# Mutating an antibody Fv against ThiS

A lone phenylalanine sits where the last strand of the target gives way to a glycine-rich tail. The target is the thiamine biosynthesis protein ThiS from Acidobacteriota, and the binder is an antibody Fv. All structures and binding outcomes here are computational predictions, not assay results.

Target: MKLVINGEDRTVEGPLTLSKLVEQLGMKSDRVAVELNLDIVPRGQWVGTQLAEGDRLEIVHFVGGGTPHPAGGEA

Starting Fv: VH: QLQLQESGPGLVKPSETLTLTCTVSGGSLSDLLSLWVWIRQPPGKGLEWIGHINADGITDYNPSLKSRVTVSVDTSKNQFSLKLNSVAATDTALYYCARYRVDFRKGKSVIWGQGTLVTVSS VL: QSALTQPASVSGSPGQSITISCTGTSSDDGGLDLLSWYQQHPGKAPELMIYKVSKRASGVSDRFSGSKSGNTASLTISGLQAEDEADYYCSSADSDDNEVFGGGTKLTVL

Computed backbone of the complex, before any changes:
Amino acid sequence: MKLVINGEDRTVEGPLTLSKLVEQLGMKSDRVAVELNLDIVPRGQWVGTQLAEGDRLEIVHFVGGGTPHPAGGEA
Amino acid sequence: QLQLQESGPGLVKPSETLTLTCTVSGGSLSDLLSLWVWIRQPPGKGLEWIGHINADGITDYNPSLKSRVTVSVDTSKNQFSLKLNSVAATDTALYYCARYRVDFRKGKSVIWGQGTLVTVSS
Amino acid sequence: QSALTQPASVSGSPGQSITISCTGTSSDDGGLDLLSWYQQHPGKAPELMIYKVSKRASGVSDRFSGSKSGNTASLTISGLQAEDEADYYCSSADSDDNEVFGGGTKLTVL
């Protein structure tokens, strides 16, 4: 399936939950915030959030100093 | 408008515990895009990150201080706190609280408190 | 704890461009990709100027720019003005995502 992550097209194998996507991107999930189709998704909901073709995600990874990680990209 | 205000003792005796509180107004500690941060600056010296806590209660600490530091949140008072155990003269500093925030579209922003001086002296 | 090295001071004249460097250790490869710059006027809290090497924080003049080459980040201030006289700190994350500050650079405007 094709997703738009931080403004870039990405092809991933589905079916895929948001929890699994964050894991595949190699992010420390305890330091990540996600917006799916303009809605912030709380971490407790990721495992139950199924991704669909054309979903738009903004992902940021909080490191020390609160700077967006390159994998989270620019929003 | 978001404002942060540090409060706590200005003078602490060696070996005692320093407790500081940061009161947050115009914002929420439950904001998923924010880190709530403690930073200190010894007189005439540079900045040192102490630690932070996020909306989920996950903390991270400077390894050099980790054995003595606790950061916590009281959501009912919209406050977060620093405890530093077993203080010494080298803990004398201006202590800042701050909010680091990443907006998905506007990027990073940082808001600081005004700082509170803590002197460790007998 | 600081793995970030800054010169203790730099100076420049009004209207000139100056550059402040921030060098990481060679053992912390790629750590500068998340580098930020803070400005601190005497008696005031620091303010974020630049994050992610080259992104200006909201409201920061385009006279301030950031870049990196290898293991050294640079803050460049063009059209130097008297109010630019301040202390400047770089900041990044170490390999464990802990925040690290440089030692600070005092900018004097002559």

Binder residues carry H: (heavy chain) or L: (light chain); unprefixed residues are the target's. Numbering is sequential along each chain. Each design is made from and compared with the reference, the best design so far.

## Design 1: H:Thr59 to Gln

H:Thr59, in CDR-H2, has no stable target contact. Predicted affinity is essentially unchanged, and glutamine finds no partner either.

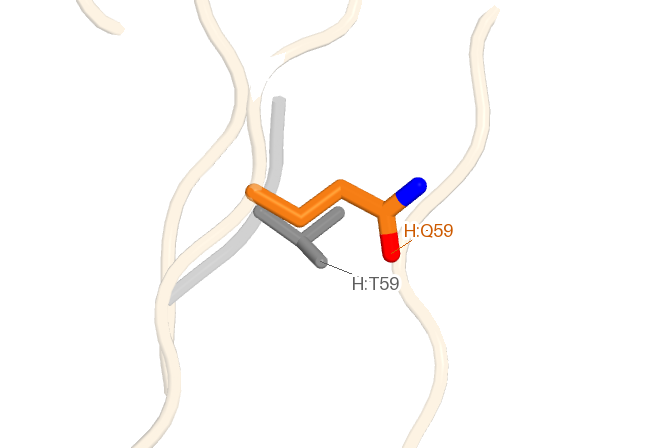
H:Thr59 to Gln, with the old side chain gray and the new orange; target residues, blue in close-ups, are too distant to appear. Here and below, any dashes link polar atoms that lie close in one sampled model; the text goes by what most predictions agree on, which may be fewer bonds.

## Design 2: H:Asp56 to Met, H:Phe104 to Tyr, L:Lys52 to Gln

H:Asp56 forms a salt bridge with Arg43, and L:Lys52 touches Thr67. H:Phe104, in CDR-H3, covers Ala33, Val34, Glu35, Ile40, Glu58 and Val60. Predicted affinity decreases sharply. No reliable pose emerges; a lost charge pair or a poorly accommodated hydroxyl could contribute.

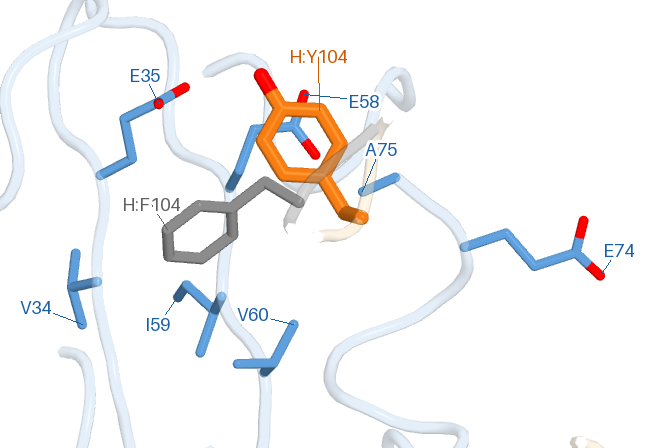
H:Phe104 to Tyr, overlaid on the earlier pose near Val34, Glu35, Glu58 and Val60.

## Design 3: H:Ile58 to Arg, H:Asp103 to Leu

H:Ile58 rests against Asp30, while H:Asp103 has no lasting partner. Predicted affinity holds level. Arginine pairs with Asp30 but approaches Arg31, so attraction and repulsion may cancel.

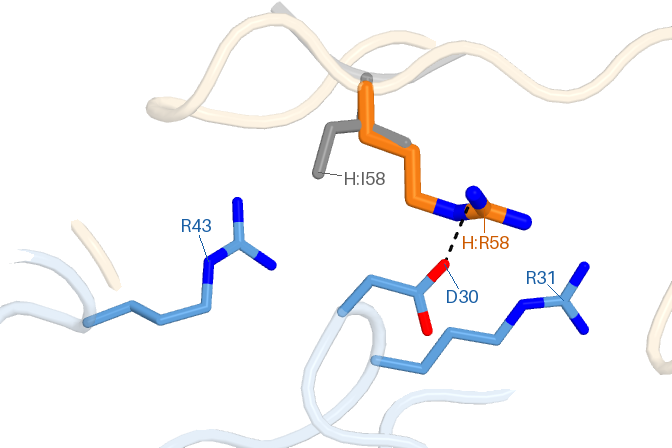
H:Ile58 to Arg, with Asp30, Arg31 and Arg43.

## Design 4: H:Leu29 to Val

H:Leu29, in CDR-H1, lies outside the interface. Shortening it leaves predicted affinity similar, and valine also stays clear.

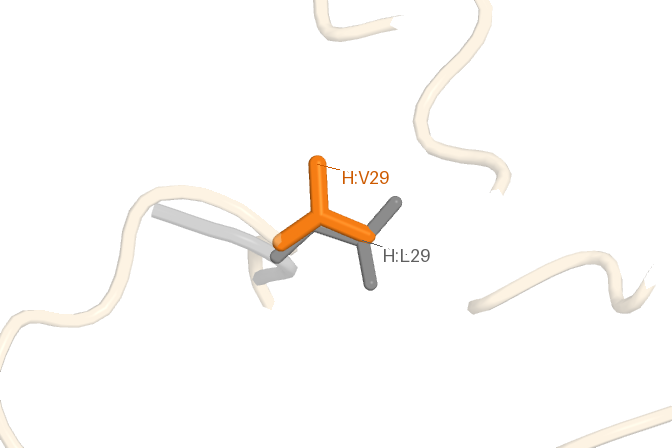
H:Leu29 to Val, with no target residue nearby.

## Design 5: L:Asp97 to Leu

In CDR-L3, L:Asp97 pairs with Lys28 and contacts Val63 and Gly64. Predicted affinity hardly moves. The pose shifts: leucine meets Met27 and Pro68, and H:Asp60 takes over Lys28, perhaps compensating.

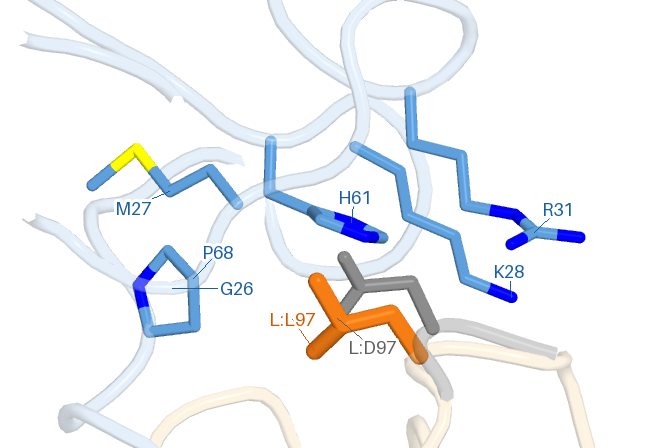
L:Asp97 to Leu, with the old binder overlaid on the new pose near Met27, Lys28 and Pro68.

## Design 6: H:Leu33 to Arg, L:Asp96 to Arg, L:Asp97 to Asn

H:Leu33 lies against Ile40; L:Asp96 grazes Lys28, the partner of L:Asp97. The combination is predicted to diminish binding. The pose is uncertain, but the shift toward positive charge plausibly suits Lys28 poorly.

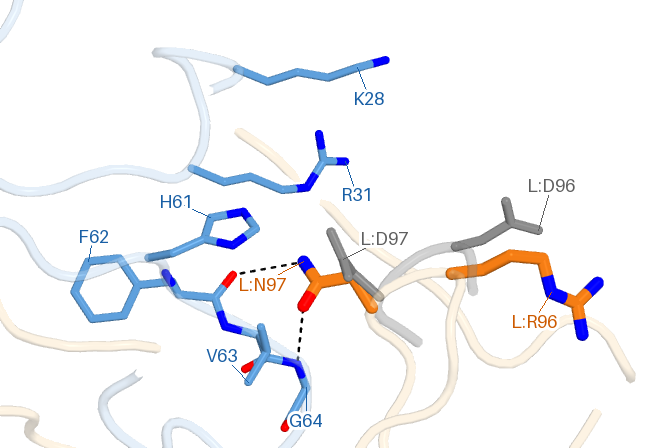
L:Asp96 to Arg and L:Asp97 to Asn, near Lys28, Arg31 and Val63.

## Design 7: H:Thr59 to Ser, L:Asp33 to Asn

Neither original residue engages the target consistently. Predicted affinity increases greatly, and this becomes the reference. L:Asn33, in CDR-L1, hydrogen-bonds to the Pro68 backbone; unlike aspartate, its amide can donate to a carbonyl. The pose shifts, bringing H:His52 to Asp30 and Arg31, and H:Asp60 to Lys28. Design 5 gains those heavy-chain contacts without benefit, so they seem insufficient alone. H:Ser59 makes no stable contact, but neither mutation is tested separately.

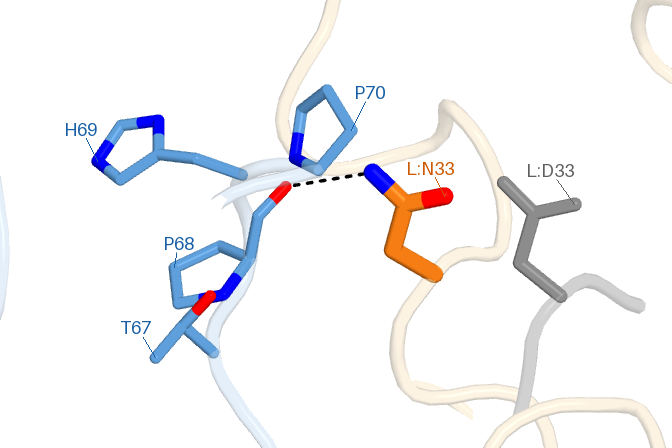
L:Asp33 to Asn, with Thr67, Pro68, His69 and Pro70.

## Design 8: H:His52 to Tyr

H:His52 now hydrogen-bonds to Asp30 and leans on Arg31. Predicted affinity decreases. Tyrosine bonds to both, yet H:Asp60 and L:Asp97 lose bonds to Lys28, suggesting that the larger ring disturbs its neighbours.

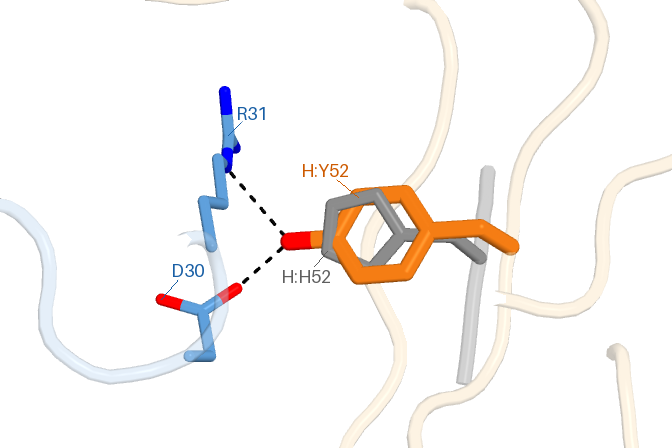
H:His52 to Tyr, beside Asp30 and Arg31.

## Design 9: H:Lys108 to Tyr

H:Lys108, in CDR-H3, bonds to the backbone of Phe62 and Val63. The mutation is predicted to boost binding and is carried forward. Tyrosine bonds to the Phe62 and Gly64 backbone and lies against both residues and Gly65. Glycines leave the backbone exposed, which probably suits a broad side chain.

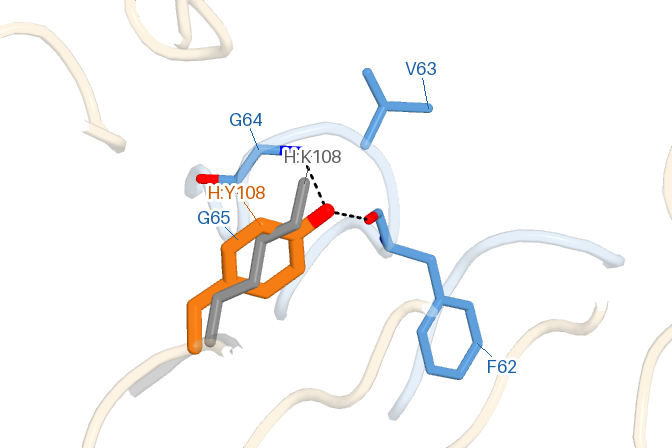
H:Lys108 to Tyr, along Phe62 through Gly65.

## Design 10: H:Ser34 to Ile, H:Asp60 to Thr, H:Tyr108 to Thr

H:Ser34 brushes Phe62, H:Asp60 bridges Lys28 and Arg31, and H:Tyr108 covers the tail's start. Predicted affinity decreases steeply. Both salt bridges vanish, H:His52 and H:Asn54 release Asp30, and H:Thr108 scarcely reaches Gly65. Lost charge and lost packing may both matter.

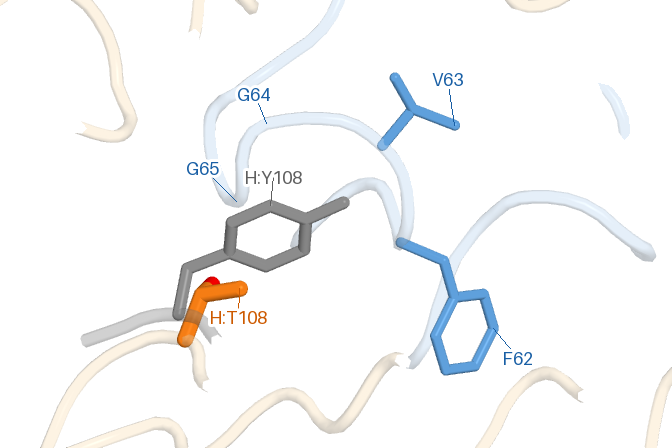
H:Tyr108 to Thr, beside Phe62 through Gly65.

## Design 11: H:Leu35 to Glu, L:Asp96 to Asn

H:Leu35, in CDR-H1, contacts Phe62, and the L:Asp96 backbone bonds to Lys28. The pair is predicted to diminish binding greatly. Asparagine keeps that bond, while glutamate takes Arg31 from H:Asp60. Trading salt bridges may not repay the cost of placing charge against Phe62.

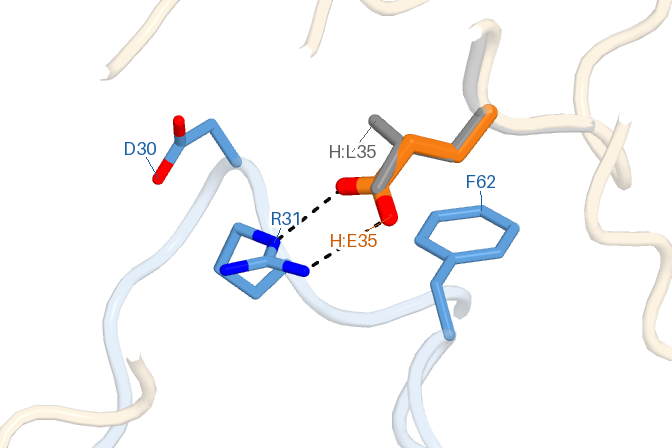
H:Leu35 to Glu, with Asp30, Arg31 and Phe62.

## Design 12: H:Ile58 to Leu, H:Phe104 to Lys, H:Tyr108 to Leu

The original residues touch Asp30, the strands and the tail, respectively. Predicted affinity decreases. Both leucines maintain packing, whereas lysine only pairs with Glu35, probably a poor exchange for the ring's broad coverage.

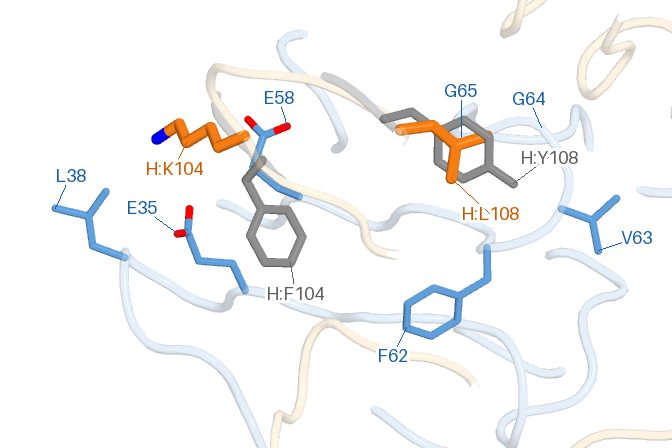
H:Phe104 to Lys and H:Tyr108 to Leu, with Glu35, Glu58, Gly64 and Gly65.

## Design 13: H:Ile58 to Leu, H:Tyr108 to Pro, L:Asp29 to Val

H:Ile58 meets Asp30 and H:Tyr108 the tail; L:Asp29 has no regular partner. Predicted affinity stays comparable. Proline touches only Gly65, but new packing, including valine against Gly26, may offset that loss.

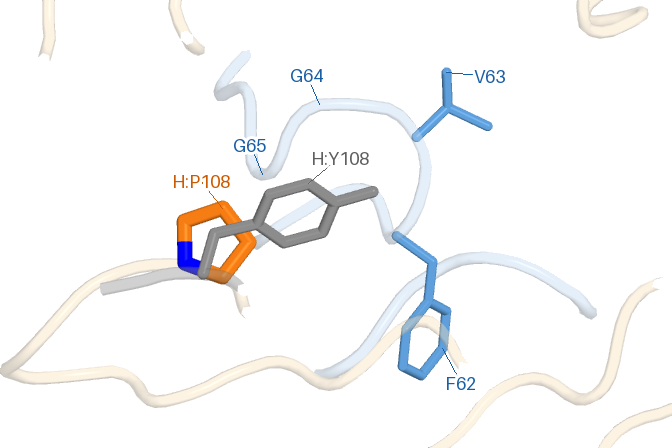
H:Tyr108 to Pro, near Phe62 through Gly65.

## Design 14: H:Asp60 to Asn, H:Tyr108 to Phe

H:Asp60 holds Lys28 and Arg31, while H:Tyr108 bonds to the tail backbone. A large decrease in predicted affinity follows. Asparagine hydrogen-bonds to Arg31 but forms no salt bridge, and neighbouring bonds to Asp30 disappear. Phenylalanine still lies along the tail. The parallel with design 10 implicates the lost charge without isolating it.

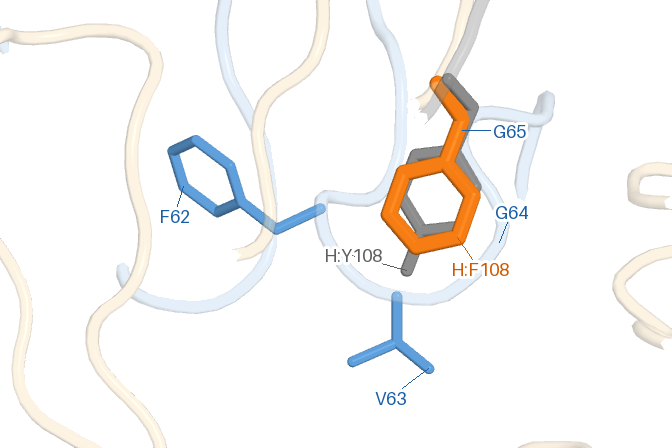
H:Tyr108 to Phe, with Phe62 through Gly65.

## Design 15: H:Tyr108 to Leu

Here only the tyrosine, with its bonds to Phe62 and Gly64, is replaced. Predicted affinity is about the same. Leucine covers Gly64 and Gly65 without those bonds, suggesting that they are dispensable.

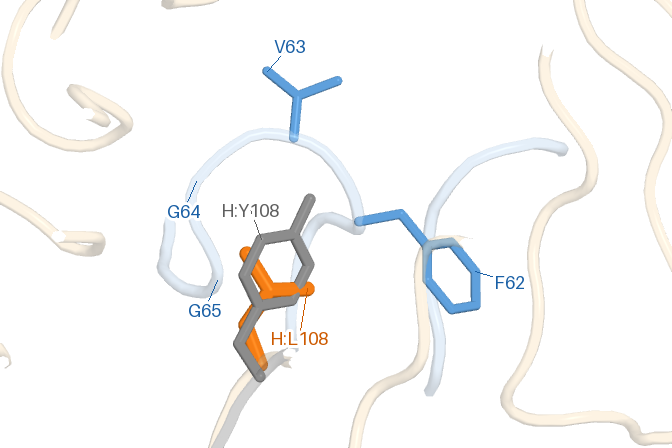
H:Tyr108 to Leu, beside Phe62 through Gly65.

## Design 16: H:Phe104 to His

H:Phe104 spans the strand surface around Ala33 and Val60. Histidine is predicted to diminish binding. It contacts only Glu58, apparently too small and polar to cover this patch.

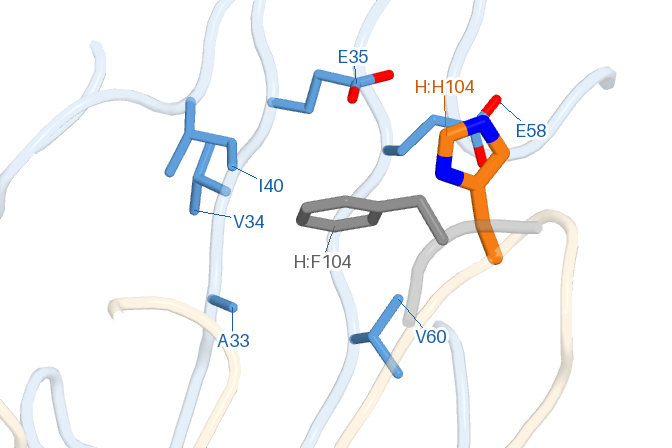
H:Phe104 to His, with Ala33, Val34, Glu35, Glu58 and Val60.

## Design 17: L:Asn33 to Ser, L:Asp97 to Tyr

In the current reference, L:Asn33 only skims Gly66 and Thr67, while L:Asp97 engages Lys28, Arg31 and His61. Predicted affinity changes little. Serine stays peripheral, and tyrosine's packing against His61 and Pro68 may balance the lost polar contacts.

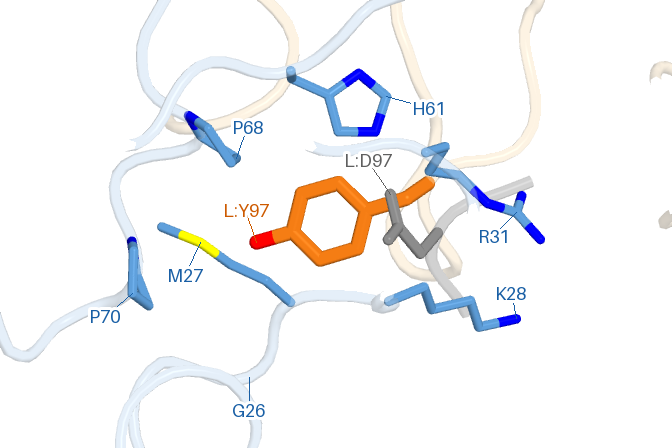
L:Asp97 to Tyr, near Lys28, Arg31, His61 and Pro68.

## Design 18: H:Tyr108 to Leu, L:Gly31 to Arg, L:Asn98 to Glu

H:Tyr108 lies along the tail, L:Gly31 has no stable contact, and L:Asn98 lightly touches Lys28 and Arg31. Predicted affinity increases, and all three mutations are kept. L:Arg31 bonds to the Gly26 backbone and rests on Pro68, L:Glu98 pairs with Lys28, and L:Asn33 regains Pro68. Since leucine alone is neutral in design 15, the gain probably involves one or both light-chain mutations.

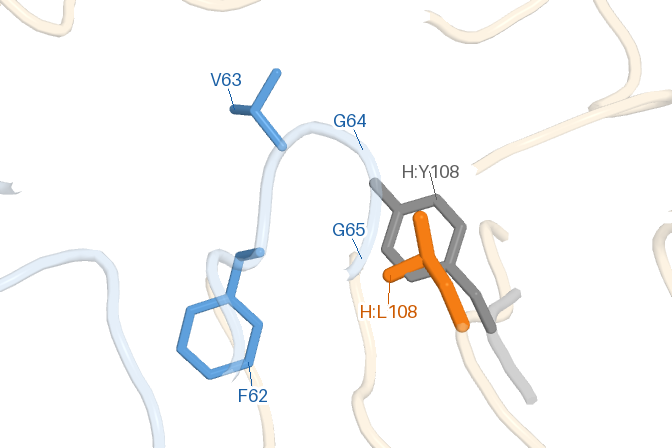
H:Tyr108 to Leu, along Phe62 through Gly65.

## The final design

Design 18 is the overall best, with predicted affinity far above the start. It carries H:Thr59 to Ser, H:Lys108 to Leu, L:Gly31 to Arg, L:Asp33 to Asn and L:Asn98 to Glu.

Final Fv: VH: QLQLQESGPGLVKPSETLTLTCTVSGGSLSDLLSLWVWIRQPPGKGLEWIGHINADGISDYNPSLKSRVTVSVDTSKNQFSLKLNSVAATDTALYYCARYRVDFRKGLSVIWGQGTLVTVSS VL: QSALTQPASVSGSPGQSITISCTGTSSDDGRLNLLSWYQQHPGKAPELMIYKVSKRASGVSDRFSGSKSGNTASLTISGLQAEDEADYYCSSADSDDEEVFGGGTKLTVL

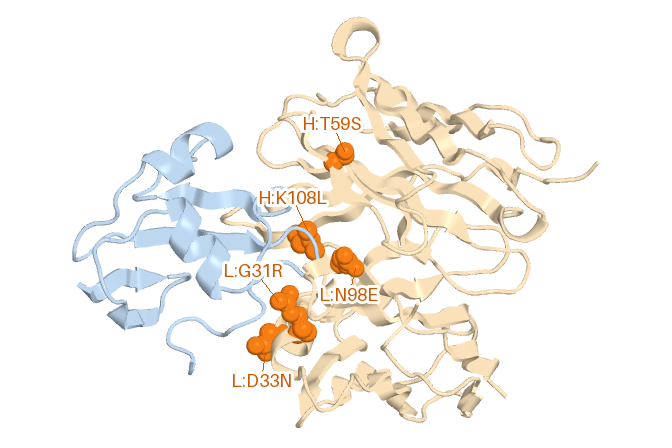
The final complex, with the target pale blue, the binder pale orange and the mutated side chains as orange spheres.

## What this target wants

On the strands, the predictions favor a large nonpolar ring, H:Phe104, with H:Arg105 pairing with Glu35 alongside. Phe62 is met by the largely hydrophobic H:Leu35, H:Tyr100 and H:Val102.

At Lys28 and Arg31, they favor well-placed acids, H:Asp60 and possibly L:Glu98, with a compact H:His52 bonding to Asp30. Along the glycine tail, tyrosine or leucine serves at H:108. The hydrogen-bond donors L:Asn33 and L:Arg31 reach exposed backbone, though their individual contributions remain unresolved.

The predictions disfavor histidine at H:104 and tyrosine at H:52. Less directly, combined mutations argue against neutralizing H:Asp60, putting charge at H:35 or H:104, or making CDR-L3 more positive. A new salt bridge needs to be weighed against the contacts it displaces.